# Recognition of a DUF2383 domain-containing protein by a minibinder

The helical site on this DUF2383 domain-containing protein from Acidobacteriota posed a problem of mixed chemistry. Leucines and a tryptophan lay among charged and polar side chains, so a binder had to cover nonpolar surface while leaving the polar groups either paired or open to water.

Target sequence: MPDDTKEILQTLIETCRDGETGYLHAASVARDSELKSYFQQQSLERARFRAELTDAITRLGELDPRTSGSSAAVLHRAWFELKDDLGGGDHTLLESVEQGEDSAKHTYESALETKLPAVIDDLVRNQYASVKAAHDRVRKSRDEKAA

Starting minibinder, 94 residues: SAEERRNARVARLVGILREATIAAGAQTARLGANKHVKKPQLEFLLGIVQDLIELSKKIKKLAKNNPDGYAQADDLEQKLKATAAIVKKLIKAV

The two are predicted to dock like this:
Amino acid sequence: MPDDTKEILQTLIETCRDGETGYLHAASVARDSELKSYFQQQSLERARFRAELTDAITRLGELDPRTSGSSAAVLHRAWFELKDDLGGGDHTLLESVEQGEDSAKHTYESALETKLPAVIDDLVRNQYASVKAAHDRVRKSRDEKAA
Amino acid sequence: SAEERRNARVARLVGILREATIAAGAQTARLGANKHVKKPQLEFLLGIVQDLIELSKKIKKLAKNNPDGYAQADDLEQKLKATAAIVKKLIKAV
């Protein structure tokens, strides 16, 4: 079993943890009620993705996967709080969320450039479709609020 | 008073900025020790650090009549600039 597969899954687990906490914090500061609900939904979806990836890496024999991101979680919370106070408004929030989703999307794309076992490849492609859709939606919402 | 409210806001924002600065340093060290780190992860971190530098400048502006708040925000800005330099080196190494 390639060590690259385990490290790719670990990277995606961390990416989803970052997305889970990032969306949760974004939901807490969002002012538009529909945007707040969307961010809450995305946080839950990233938590589901993280659990799916954790299960996959555990089946490859990784008994203690790296799922913690405490410095990342603190950084993202503090960043969003400062942006809310000093930048104001949902447009500034969407800029920050889009930056994170762009990074997540590219990380998934990099993972799919590797030849993964078929079951793992299918899982990652399924998650990627949702991450890409979220990225595109967030970018569109950001641009609409810029007008 | 408005002055008291502004000073309380500066103190709160400086506290948050300090947490962010410490966490950014910790995240930089963590990603720097990861032999499998990807360039987009480092670029995202750099973007956050650069944004925090700009936010520190906004806090300094709010603190123009608050020397302690100004000095603390300025100190954190310098630490964030040092962190940004480290992240830039990590990006070049990947």

All structures and binding outcomes described here were predicted by computation, and none was measured.

At the start, the binder's first helix laid Leu13, Ile16 and Leu17 against target Leu82, while Arg9 and Arg12 paired with target Asp85, and Arg30 with target Glu14. A loop led to the second helix, where Phe44, Ile48, Asp51 and Leu52 gathered around target Trp79. Each variant introduced mutations into the incumbent, the best binder up to that point.

1. Asparagine in place of Phe44, with glutamine in place of Asp51, scored below the starting design. The phenyl ring had rested against target Trp79, Gln99, Gly100 and Ser103. Asparagine hydrogen-bonded to the target's Gln99 backbone but left Trp79 and Gly100, and Gln51 exchanged a salt bridge to target Lys83 for neutral hydrogen bonding. The new polar contacts apparently did not repay what was lost, and neither mutation was kept.

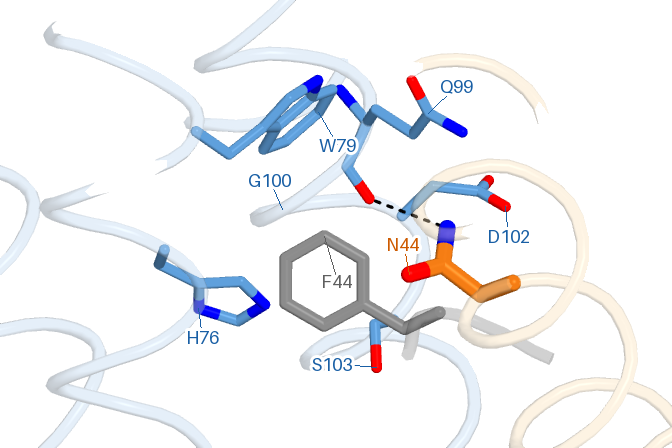
Asparagine (orange) in place of binder Phe44 (gray), with target residues including Trp79, Gln99 and Ser103 in blue. Each close-up shows one of several predicted models, with close polar atoms joined by dashes; the text goes by what most predictions agree on, which may be fewer bonds.

2. Asparagine in place of Ala26 and threonine in place of Gln41 left predicted affinity about the same. Position 26 still only grazed target Ser71. On the second helix, Thr41 gained a hydrogen bond to target Thr107, while binder Pro40 lost its backbone bond to target Ser103, perhaps an even trade. The starting design remained the incumbent.

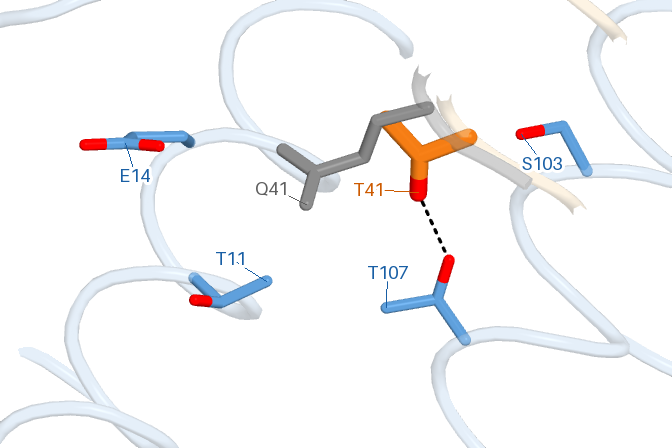
Threonine in place of binder Gln41, with target Thr11, Glu14, Ser103 and Thr107.

3. With glutamate in place of Gln27 and serine in place of Leu55, predicted affinity rose, and both were carried forward. On the first helix, Glu27 preserved the hydrogen bond to target Ser71 and extended its contact from Ala72 to neighbouring Leu75. On the second, Ser55 still touched target Leu82 but no longer reached Lys83 or Leu86. These mixed changes did not clearly explain the gain, and neither mutation could be credited alone.

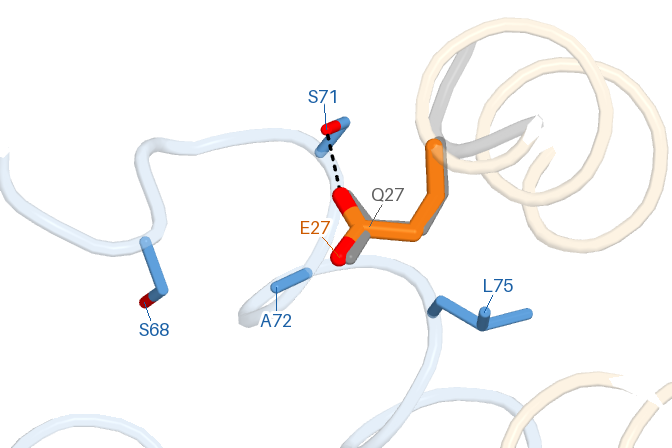
Glutamate in place of binder Gln27, with target Ser71, Ala72 and Leu75.

4. Leucine in place of Arg9, together with arginine in place of Glu27, scored below the incumbent. Leucine could not reproduce the salt bridge and backbone hydrogen bond to target Asp85. Arg27 paired with target Glu14 and Asp18, but binder Arg30 lost its own bridge to Glu14, suggesting that the two arginines competed for one carboxylate.

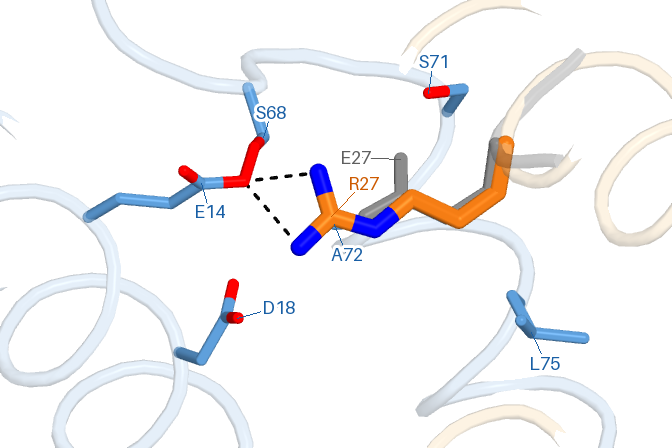
Arginine in place of binder Glu27, with target Glu14, Asp18, Ala72 and Leu75.

5. Tyrosine in place of His36 scored above the incumbent and was retained. Either ring at this loop position lay against target Glu7, and elsewhere binder Glu19 lost a salt bridge to target Arg77. The contacts offered no evident reason for the improvement.

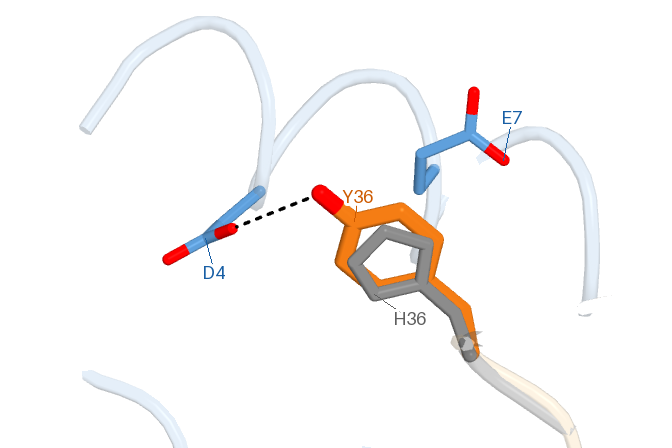
Tyrosine in place of binder His36, with target Asp4 and Glu7.

6. For methionine in place of Ala20 and phenylalanine in place of Glu27, predicted affinity fell steeply. Ala20 had sat at the edge of contact with target Leu75 and Ala78, and Glu27 had hydrogen-bonded to target Ser71. The variant could not be placed reliably on the target, so crowding by two bulky side chains on this face of the first helix was only a conjecture.

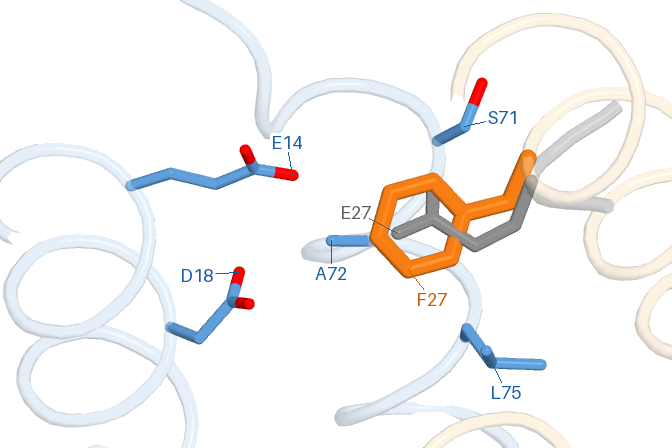
Phenylalanine in place of binder Glu27, with target Ser71, Ala72 and Leu75.

7. Aspartate in place of Ala11 and methionine in place of Lys38 scored far above the incumbent, and both were adopted. Position 11 made no lasting contact before or after. In the loop, Lys38 had merely brushed target Ser110, whereas methionine settled against target Ile8, Thr11 and Ala111, and binder Gln41 also closed on that threonine. Covering this largely nonpolar patch with a flexible, uncharged side chain was the likely source of the gain.

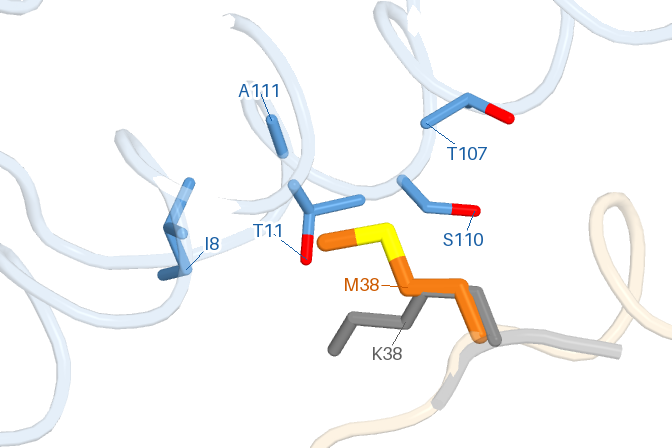
Methionine in place of binder Lys38, with target Ile8, Thr11, Ser110 and Ala111.

8. Glutamate in place of Met38 scored far below the new incumbent. It hydrogen-bonded to target Ser110 but abandoned the patch that methionine had covered, and binder Tyr36 and Pro40 lost their respective contacts with target Asp4 and Thr107. A carboxylate is costly to strip of water and presumably suited this surface poorly.

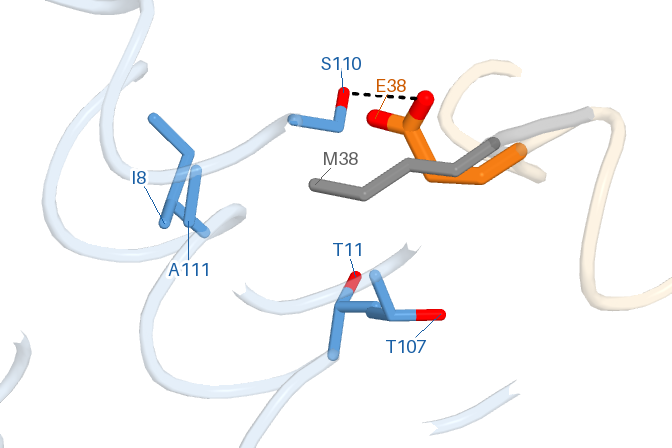
Glutamate in place of binder Met38, with target Ile8, Thr11, Ser110 and Ala111.

9. Two reversions, alanine in place of Asp11 and histidine in place of Tyr36, scored about level with the incumbent, which stood. Position 11 stayed out of contact, and histidine kept target Glu7 while losing tyrosine's hydrogen bond and packing with target Asp4. This pointed to Met38 as the cause of the earlier large gain, and suggested that tyrosine mattered little once methionine was present.

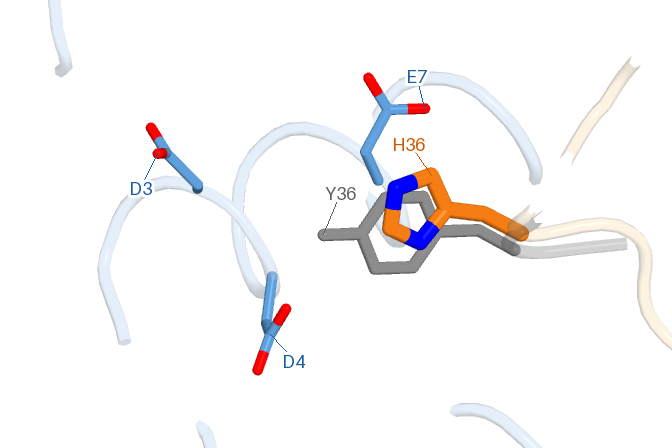
Histidine in place of binder Tyr36, with target Asp3, Asp4 and Glu7.

10. With aspartate in place of Arg30 and methionine in place of Ile48, predicted affinity fell sharply. Asp30 forfeited the salt bridge to target Glu14 and brought a like charge into its vicinity. Met48 retained isoleucine's contacts with target Leu75 and Trp79 and added His76. The broken ion pair seemed the likelier cause, although a cost from the more flexible methionine could not be excluded.

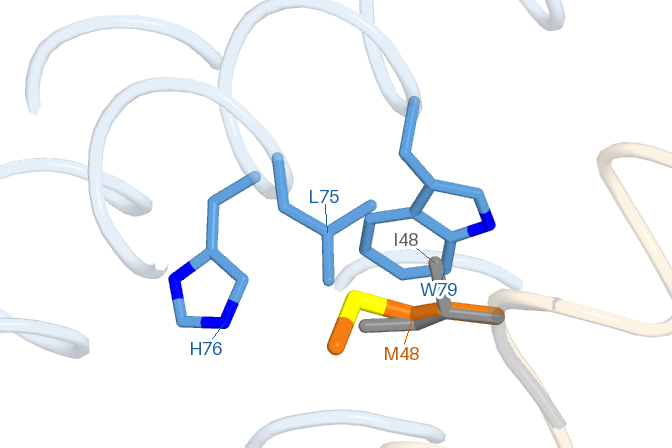
Methionine in place of binder Ile48, with target Leu75, His76 and Trp79.

11. Glutamate in place of Ala26 made no appreciable difference to predicted affinity and was not kept. Like alanine and asparagine before it, glutamate only skimmed target Ser71, as expected of a tolerant position at the rim. Binder Tyr36 lost its hydrogen bond to target Asp4 without evident cost.

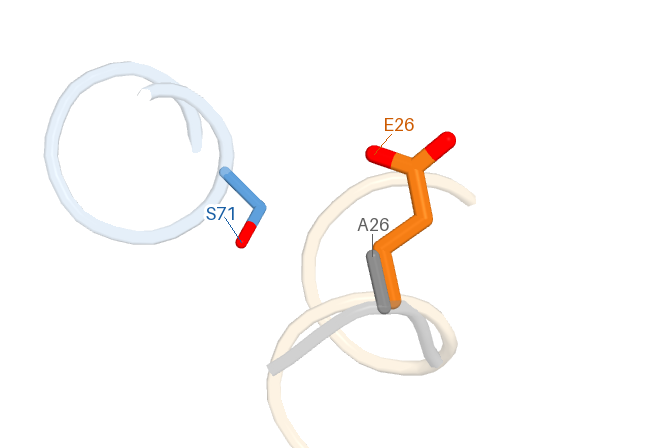
Glutamate in place of binder Ala26, with target Ser71.

12. Glutamate in place of Arg12 and tyrosine in place of Leu62 scored on a par with the incumbent, which again stood. Neither new side chain held a contact, though Leu62 had been only marginally engaged with target Leu86. Binder positions 9 and 12 both lost their salt bridges to target Asp85, implying that these pairs contributed little, perhaps because water competed well for them.

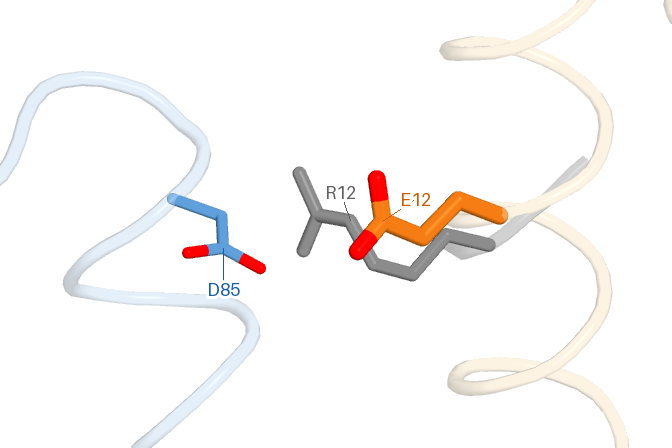
Glutamate in place of binder Arg12, with target Asp85.

13. Lysine in place of Glu19, combined with leucine in place of Arg30, scored below the incumbent. Lys19 largely withdrew from target Val74, against which glutamate had rested, and Leu30 could not pair with target Glu14. Removal of that bridge again accompanied a decline, this time without a negative charge at position 30, though Lys19 may have shared the responsibility.

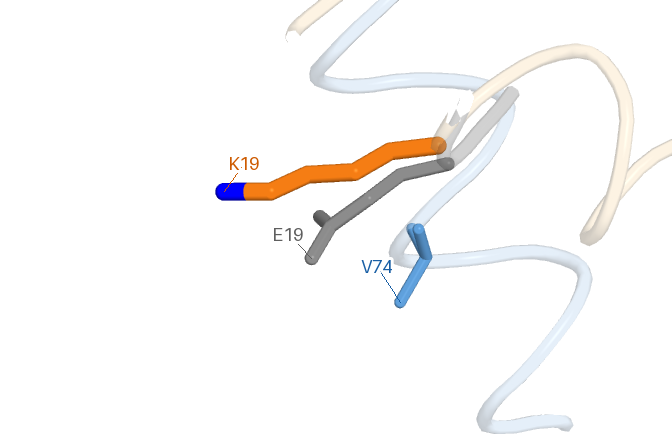
Lysine in place of binder Glu19, with target Val74.

14. When the binder carried histidine in place of Met38 and leucine in place of Phe44, predicted affinity fell. Histidine hydrogen-bonded to target Thr11 but gave up target Ile8 and Ala111. Leucine kept target Gln99, Gly100 and Ser103 yet stopped short of target His76 and Trp79, which the phenyl ring had reached. Reduced nonpolar coverage at either site could have accounted for the result.

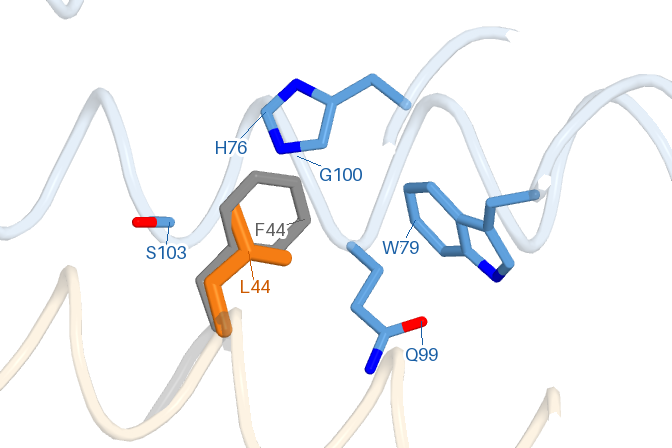
Leucine in place of binder Phe44, with target His76, Trp79, Gln99, Gly100 and Ser103.

15. Asparagine in place of Arg30 and alanine in place of Phe44 scored far below the incumbent. The bridge to target Glu14 disappeared, and the ring's broad footprint shrank to a faint touch on target Ser103. Binder Leu52 regained contact with target Trp79, evidently too little compensation. The loss could not be divided between the two mutations.

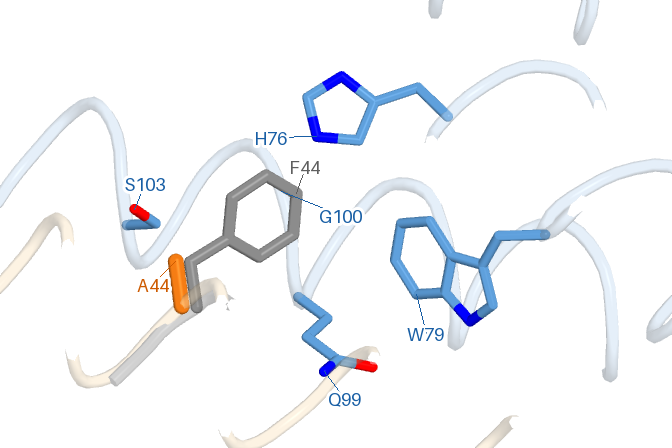
Alanine in place of binder Phe44, with target His76, Trp79, Gln99, Gly100 and Ser103.

The best design was variant 7, which scored far above the start and had a confidently predicted interface. It carried aspartate in place of Ala11, glutamate in place of Gln27, tyrosine in place of His36, methionine in place of Lys38 and serine in place of Leu55.

Final sequence: SAEERRNARVDRLVGILREATIAAGAETARLGANKYVMKPQLEFLLGIVQDLIESSKKIKKLAKNNPDGYAQADDLEQKLKATAAIVKKLIKAV

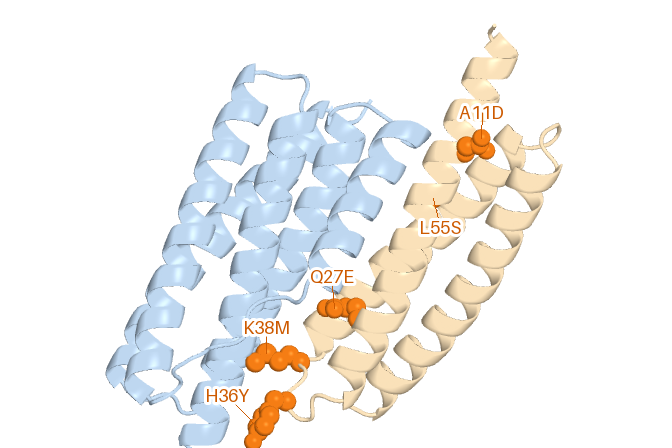
The final complex, with the target pale blue, the binder pale orange and side chains that differ from the start as orange spheres.

The predictions most clearly favored a flexible nonpolar side chain at binder position 38, with methionine covering target Ile8, Thr11 and Ala111. They also favored phenylalanine at 44, against target His76 and Trp79, and arginine at 30, opposite target Glu14, although these preferences rested on paired mutations. In the modelled complex, binder Ile16, Leu17, Ala23, Ala24 and Ile48 lined the target's nonpolar stripe from Leu75 to Leu82, while Glu27 and Asp51 supplied polar partners for target Ser71 and Lys83. Binder positions 11, 12, 26 and 62 appeared tolerant. The predictions argued against lysine or glutamate at 38, smaller nonaromatic residues at 44, removal of the positive charge at 30, and added bulk at 20 and 27 together.